Researcher: The target is a DNA-binding protein, with this sequence: MSENAQFDFKKAWLALTPDERERFAVEAGTTAHYIQTHLTGKRKMPGKRVMDGLYKASRARKWVRTKPELVTFFYS

The binder is a nanobody, starting from: QVQLVETGGGLVQPGGSLRLSCTASGFTLDDSWNNWVRQAPGKGLEWLSSISSEDGEKLYADSVKGRFTISRDNAKNTLYLQMNSLQPDDTAVYFCAKQDDEPDDGATIYWGQGTQVTVSS

Backbone model:
């Protein structure tokens, strides 16, 4: 993860245990099923509310320092 | 029907500048997130910049921060990307994208056709 210039949300998410994924999803204001099914493979673009929630949960775990790092993943 | 049309691409020398335009028809740009994304030859998409409808917040990818400036002219329903200090690595097709949030927490993305930018000495 640290070797790439771009944050890999999928890798970070998949490294979580099931319980950690549930807690992440609650903090993000969505469900672990929604994240796993639609977001890790980028089959769906998160709307603004979910993007902001993902940022909050990701920031709490220090996965990213800024929102652009997260946005970059979903547009790549 | 929603339509986005990018213009302003072309060939420039390294260090040069270009201003891209994206004109919307069938909707207004000031009610959504507006984005610039590029795709270099043989590579995936790279998000560059966004401007928010609500507070006018501007976000930039680290790769272009300080060199590129996003702006919007609501009267002309047009999104802009001012690109300075262009280098060969900036060669790509540049797309504008409108992000409409859906009630189910996802977003619909409307893409333009893209405009080619080539930076070559």
């Amino acid at each position: 993860m640290s070797e790439n210039a771009q944050f890999d949300f999928k890798k970070a998410w998949l490294a979580l245990t099931p319980d950690e994924r549930e807690r992440f999803a609650v903090e993000a204001g969505t469900t672990a099923h929604y994240i796993q099914t639609h977001l890790t493979g980028k089959r769906k673009m998160p709307g603004k509310r979910v993007m902001d929630g993902l940022y909050k949960a990701s920031r709490a775990r220090k996965w990213v320092r800024t929102k652009p790092e997260l946005v970059t993943f979903f547009y790549s | 029907q929603v339509q986005l049309v990018e213009t302003g691409g072309g060939l420039v020398q390294p260090g040069g500048s270009l201003r891209l335009s994206c004109t919307a028809s069938g909707f207004t740009l000031d009610d959504s997130w507006n984005n610039w994304v590029r795709q270099a030859p043989g590579k995936g998409l790279e998000w560059l910049s966004s401007i928010s409808s609500e507070d006018g917040e501007k976000l930039y990818a680290d790769s272009v921060k300080g060199r590129f400036t996003i702006s919007r002219d609501n009267a002309k329903n047009t999104l802009y990307l001012q690109m300075n200090s262009l280098q060969p690595d900036d060669t790509a097709v540049y797309f504008c994208a409108k992000q409409d949030d859906e009630p189910d927490d996802g977003a619909t993305i409307y893409w333009g056709q893209g405009t080619q930018v080539t930076v070559s000495s």

Where does it sit?

Modeller: Against target helices and a loop running from Lys44 to Gly47. Every structure and binding effect here is computed rather than measured. Numbering is sequential along each chain, not by antibody convention, and residues are the nanobody's unless I assign them to the target.

Researcher: What happens with tryptophan in place of Ser52, glutamine in place of Asp101 and glutamate in place of Asp105?

Modeller: Predicted binding is reduced. Originally, Ser52 grazes target Lys48, Asp101 hydrogen-bonds to that lysine's backbone, and Asp105 forms a salt bridge with target Arg49. The mutant has no reliable pose to show what survives.

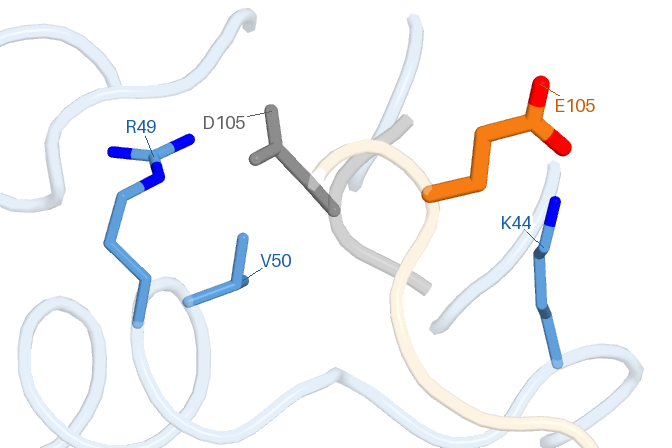
Glutamate in place of Asp105, overlaid on the earlier pose, with the old side chain gray, the new orange, and target Lys44, Arg49 and Val50 blue. Only one of the repeated predictions is pictured each time, with dashes for its possible hydrogen bonds; the discussion ignores those that don't recur across predictions.

Researcher: And asparagine in place of Leu59, valine in place of Asp104 and methionine in place of Asp105?

Modeller: This mutant also ranks lower. Its placement is uncertain, but removing both CDR3 acids presumably sacrifices their salt bridges to target Lys44 and Arg49.

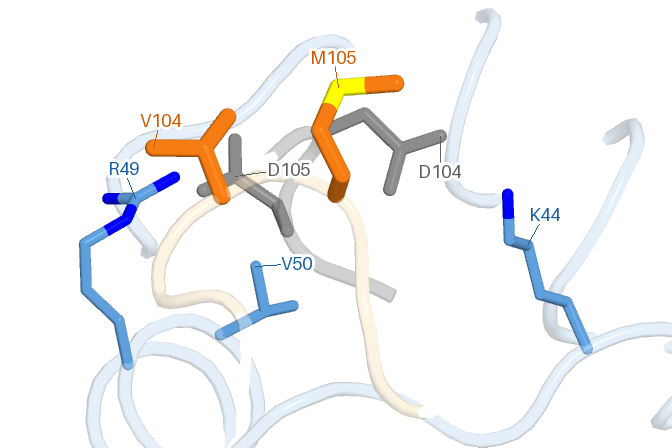
Valine and methionine in place of Asp104 and Asp105, overlaid on the earlier pose beside target Lys44, Arg49 and Val50.

Researcher: Arginine in place of Gln99, with tyrosine in place of Glu102?

Modeller: Computed binding goes down sharply. Glu102 has no steady partner, whereas Gln99 hydrogen-bonds to the target's Tyr75 and Pro46 backbone. Arginine may fit poorly there, though no dependable pose confirms it.

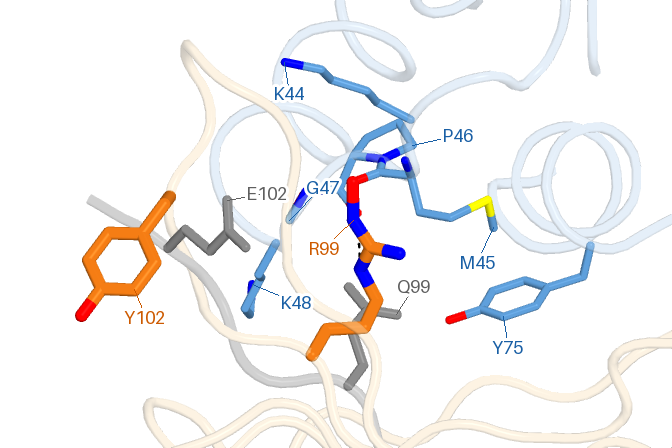
Arginine and tyrosine in place of Gln99 and Glu102, with target Lys44, Pro46 and Tyr75.

Researcher: What about tyrosine in place of Leu59 and proline in place of Glu102?

Modeller: It is expected to be a much weaker binder. Leu59 rests against target Lys67 and Pro68. A ring might disturb that fit, or proline might distort CDR3, but the new geometry is unresolved.

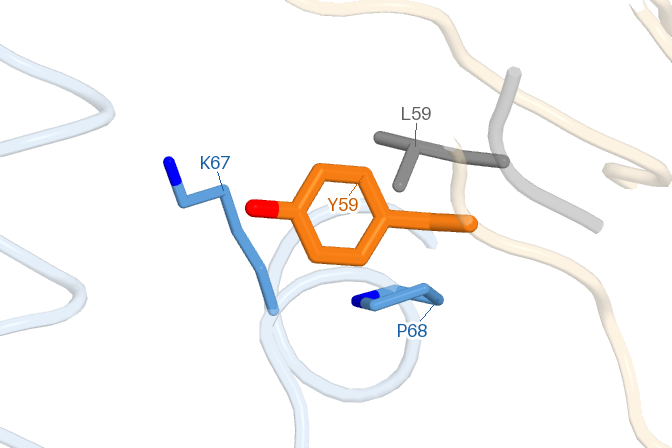
Tyrosine in place of Leu59, with target Lys67 and Pro68.

Researcher: Valine in place of Trp33, plus tyrosine in place of Glu57?

Modeller: That underperforms badly in silico, leaving the start as the incumbent. Trp33 lies against target Lys48, while Glu57 brushes target Lys67. Valine probably cannot replace the broad indole surface, although the mutant's contacts are uncertain.

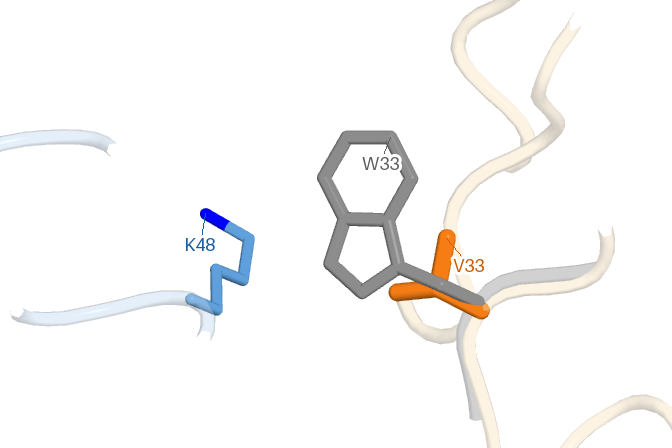
Valine in place of Trp33, overlaid on the earlier pose beside target Lys48.

Researcher: What does glycine in place of Asp105 do?

Modeller: Predicted binding is greatly improved, making this the incumbent. The backbone hydrogen bond to target Gly47 stays, while the salt bridge to target Arg49 and packing against target Val50 disappear. Those losses don't explain the gain; perhaps glycine lets the loop settle with less strain.

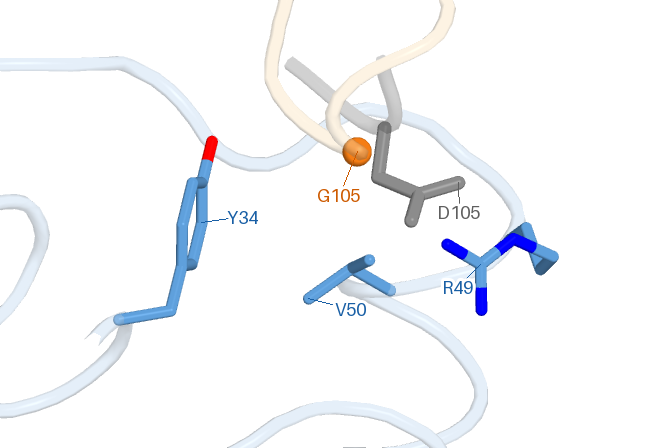
Glycine in place of Asp105, with target Tyr34, Arg49 and Val50.

Researcher: Asparagine in place of Ser52, with isoleucine in place of Lys58?

Modeller: Computed binding goes up, and both swaps carry forward. Asn52 sits against target Lys48 more fully than serine, while position 58 has no steady contact either way. Asp55 and Glu102 gain salt bridges to target Lys48 and Lys44 respectively, which may outweigh Gln99 losing its bond to target Pro46.

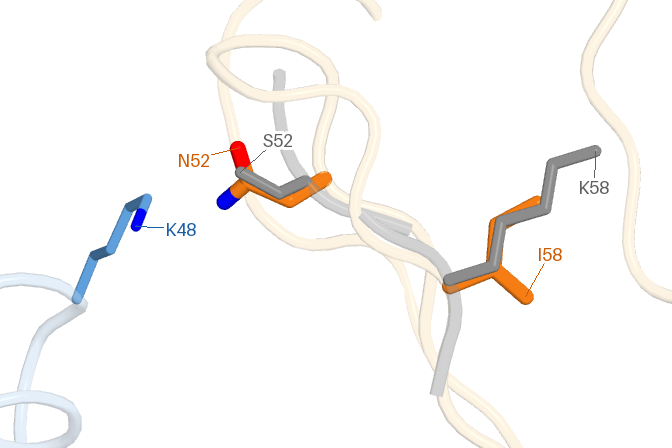
Asparagine and isoleucine in place of Ser52 and Lys58, with target Lys48.

Researcher: Tryptophan in place of both Gln99 and Glu102, and tyrosine in place of Gly105?

Modeller: The mutant ranks far lower. Three bulky rings replace residues bonding to the target's Tyr75, Lys44 and Gly47. Crowding is plausible, but there is no trustworthy pose.

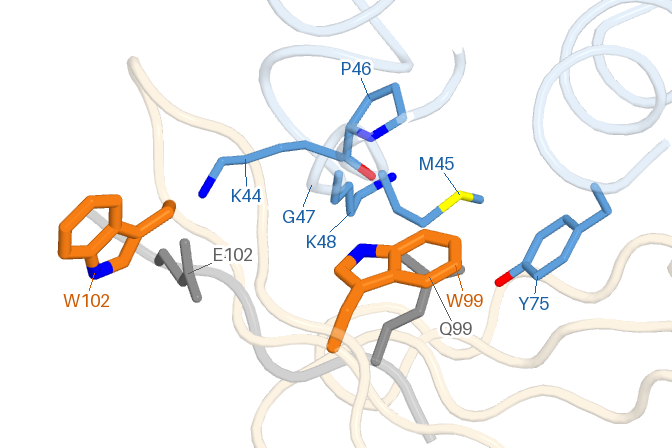
Tryptophans in place of Gln99 and Glu102, with target Lys44, Met45 and Tyr75.

Researcher: How about isoleucine in place of Asn52, lysine in place of Leu59 and serine in place of Gly105?

Modeller: Predicted binding is greatly reduced. Leu59 normally touches target Lys67, so lysine there might be repelled. With the pose uncertain, the other swaps could equally be responsible.

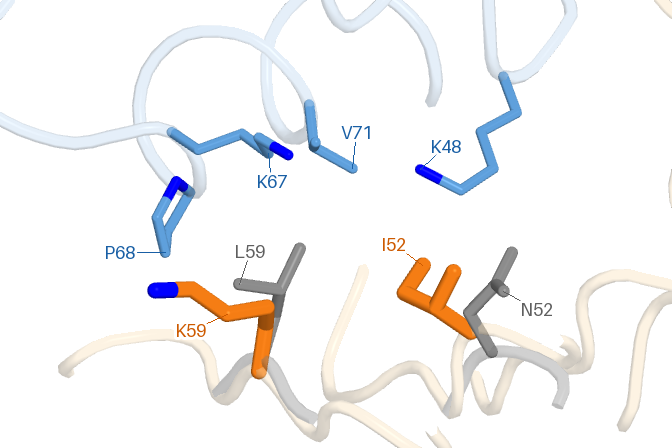
Isoleucine and lysine in place of Asn52 and Leu59, overlaid on the earlier pose beside target Lys48, Lys67 and Pro68.

Researcher: Aspartate in place of Asn52, asparagine in place of Gln99 and aspartate in place of Glu102?

Modeller: This outperforms the incumbent in silico and replaces it. Asp52 adds a salt bridge to target Lys48, as does Glu57, and Trp33 extends its packing to target Gly47 and Met51. The shorter Asn99 and Asp102 keep the bonds to target Tyr75 and Lys44. Extra negative charge around target Lys48 may help, but no swap is isolated.

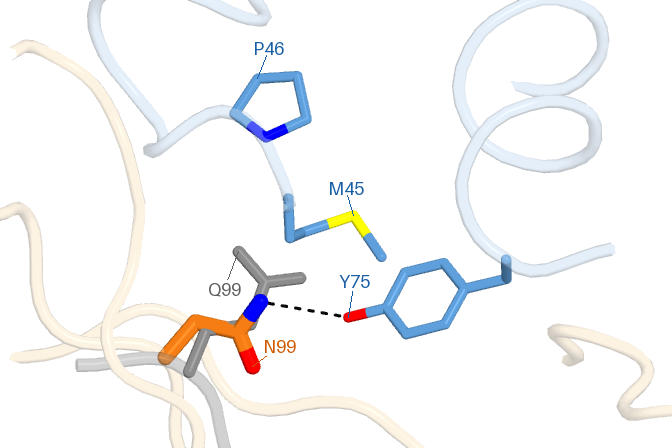
Asparagine in place of Gln99, with target Met45, Pro46 and Tyr75.

Researcher: And tyrosine in place of Leu59, by itself?

Modeller: Computed binding goes down steeply. Tyrosine keeps the packing against target Lys67 and Pro68, even adding a hydrogen bond to that lysine. However, Trp33 leaves target Gly47 and Asp55 loses its bridge to target Lys48, suggesting that the larger ring unsettles contacts elsewhere.

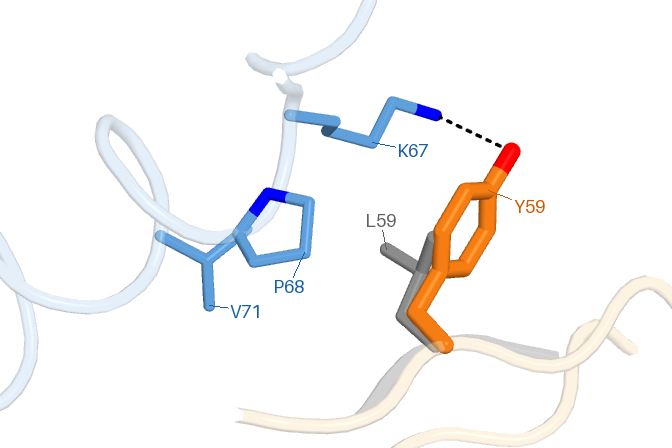
Tyrosine in place of Leu59, with target Lys67, Pro68 and Val71.

Researcher: Methionine in place of Asn99?

Modeller: A weaker binder is expected. Methionine lies against target Met45 and Tyr75 but gives up the hydrogen bond to that tyrosine, and Asp102 loses its bridge to target Lys44. Nonpolar contact seems a poor substitute here.

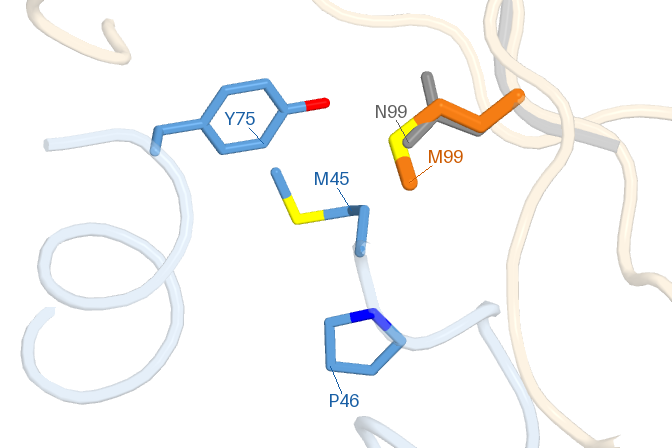
Methionine in place of Asn99, with target Met45, Pro46 and Tyr75.

Researcher: What about arginine in place of Glu57?

Modeller: Predicted binding is reduced. Glutamate bridges target Lys48 and Lys67, despite lying near the target's own Asp52. Arginine forfeits both bridges and brings positive charge beside target Lys67, which probably explains the drop.

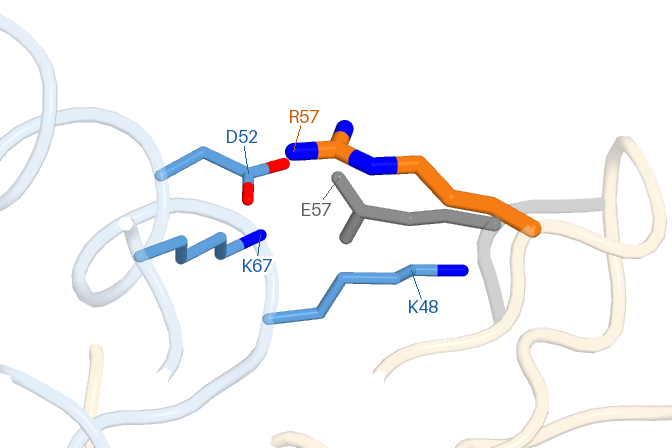
Arginine in place of Glu57, with target Lys48, Asp52 and Lys67.

Researcher: Threonine in place of Asp101?

Modeller: Predicted binding is essentially unchanged, so the incumbent stays. Aspartate hydrogen-bonds to the target backbone at Lys48 and Arg49, whereas threonine only skims the surface, and the nanobody's Asp52 loses its salt bridge. New hydrogen bonds, from Asn99 to target Pro46 and Asp104 to target Tyr34, may compensate.

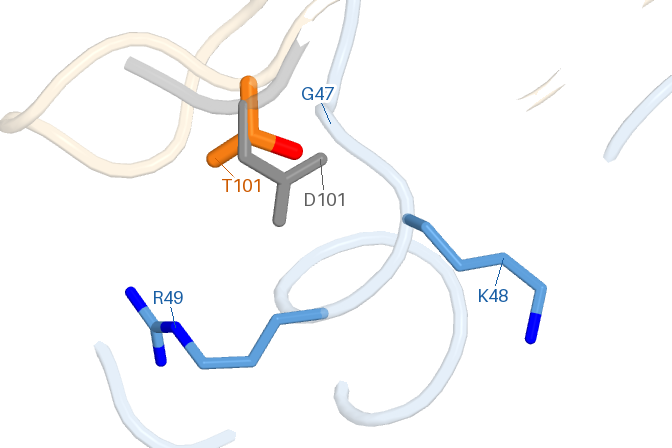
Threonine in place of Asp101, with target Gly47, Lys48 and Arg49.

Researcher: Phenylalanine in place of Asn99?

Modeller: It ranks lower. Like methionine, it trades the hydrogen bond for packing against target Met45 and Tyr75, and Asp102 loses its bridge. Ala107 also loses its packing against target Met45. A polar amide again appears to suit this position better.

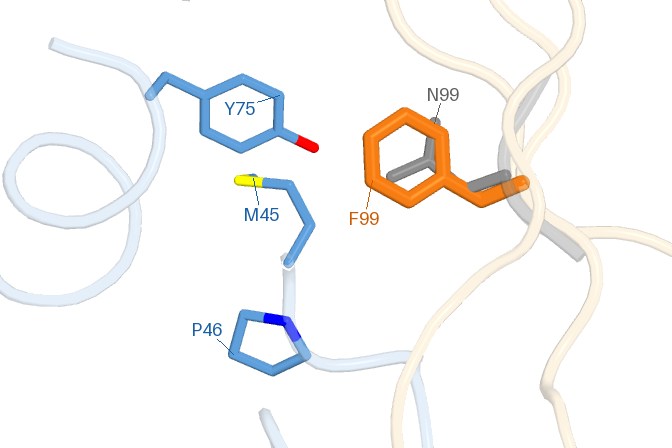
Phenylalanine in place of Asn99, with target Met45, Pro46 and Tyr75.

Researcher: Glutamate in place of Asp101, with aspartate in place of Gly105?

Modeller: Computed binding holds about level, and neither swap is kept. Glu101 preserves the hydrogen bonds to the target backbone. Asp105 loses the bond to target Gly47 but reaches target Thr30, Tyr34 and Arg49. Glycine's advantage over aspartate thus seems to depend on the surrounding residues.

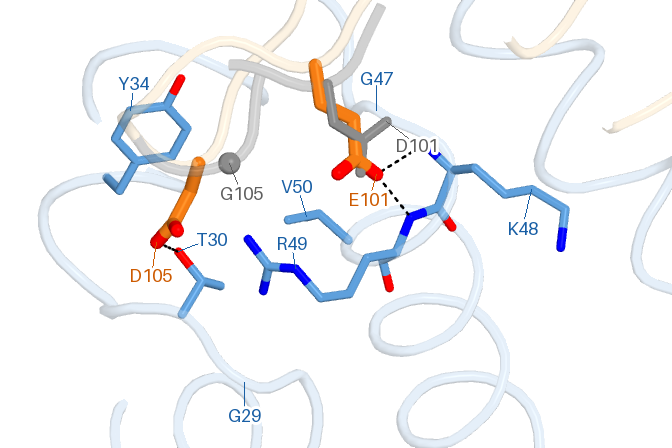
Glutamate and aspartate in place of Asp101 and Gly105, with target Thr30, Tyr34, Lys48 and Arg49.

Researcher: Tryptophan in place of the nanobody's Asp52, histidine in place of Asp101 and methionine in place of Gly105?

Modeller: This is expected to be a far weaker binder. The pose shifts: Trp52 touches target Lys48 without a salt bridge, His101 has no steady partner, and Met105 lacks the backbone bond to target Gly47. Any of these could contribute.

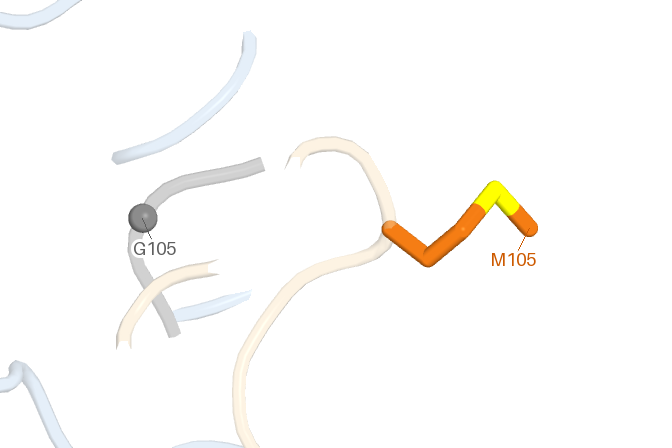
Methionine in place of Gly105, with the old binder overlaid on the new pose.

Researcher: Leucine in place of Asp55, glycine in place of Asp101 and leucine in place of Gly105?

Modeller: The mutant underperforms heavily in silico. Leu55 loses the bridge to target Lys48, Gly101 scarcely reaches the target, and the backbone bond at 105 moves from target Gly47 to Tyr34. Asp102 and Asp104 also release target Lys44, so lost charge pairing is a likely cause.

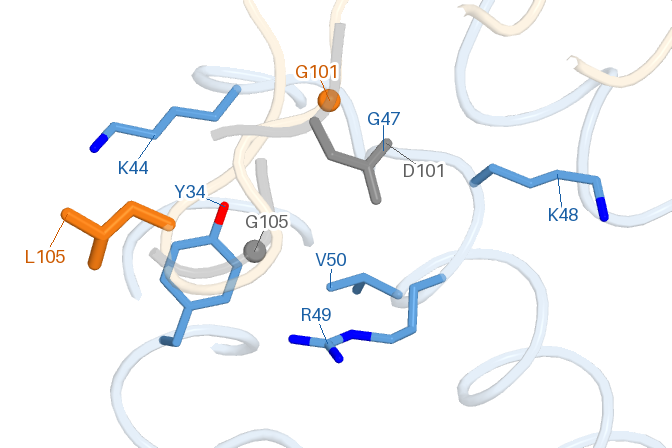
Glycine and leucine in place of Asp101 and Gly105, with target Tyr34, Lys44, Gly47 and Lys48.

Researcher: Which design ranks highest overall?

Modeller: The incumbent carrying Asp52, Ile58, Asn99, Asp102 and Gly105. Its predicted binding is far better than the start's, and its interface is confidently modelled. Its sequence is: QVQLVETGGGLVQPGGSLRLSCTASGFTLDDSWNNWVRQAPGKGLEWLSSIDSEDGEILYADSVKGRFTISRDNAKNTLYLQMNSLQPDDTAVYFCAKNDDDPDGGATIYWGQGTQVTVSS

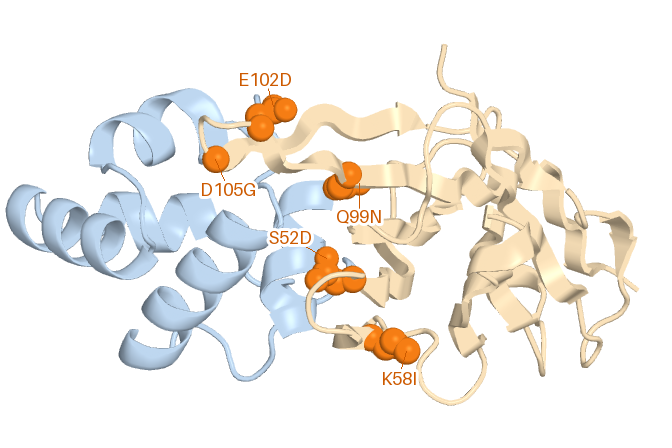
The whole final complex, target pale blue and nanobody pale orange, with side chains differing from the start as orange spheres.

Researcher: So what does this target want from a binder?

Modeller: The predictions favor acids facing its lysines: nanobody positions 52, 55 and 57 around target Lys48, with 57 also reaching target Lys67, and 102 and 104 beside target Lys44. They favor a small amide at 99 bonding to target Tyr75, and glycine at 105, though aspartate is tolerated there alongside Glu101. Position 101 also accepts threonine.

The remaining interface rests on Trp33 against target Gly47, Lys48 and Met51; Leu59 against target Lys67 and Pro68; Ala107 and Ile109 against target Met45; and Asn35, Val37, Trp47 and Trp111 around target Tyr75.

The predictions argue against tyrosine at 59, positive charge at 57 and large nonpolar groups at 99. Bulky residues at 105 also look unfavorable, although they appear only alongside other swaps.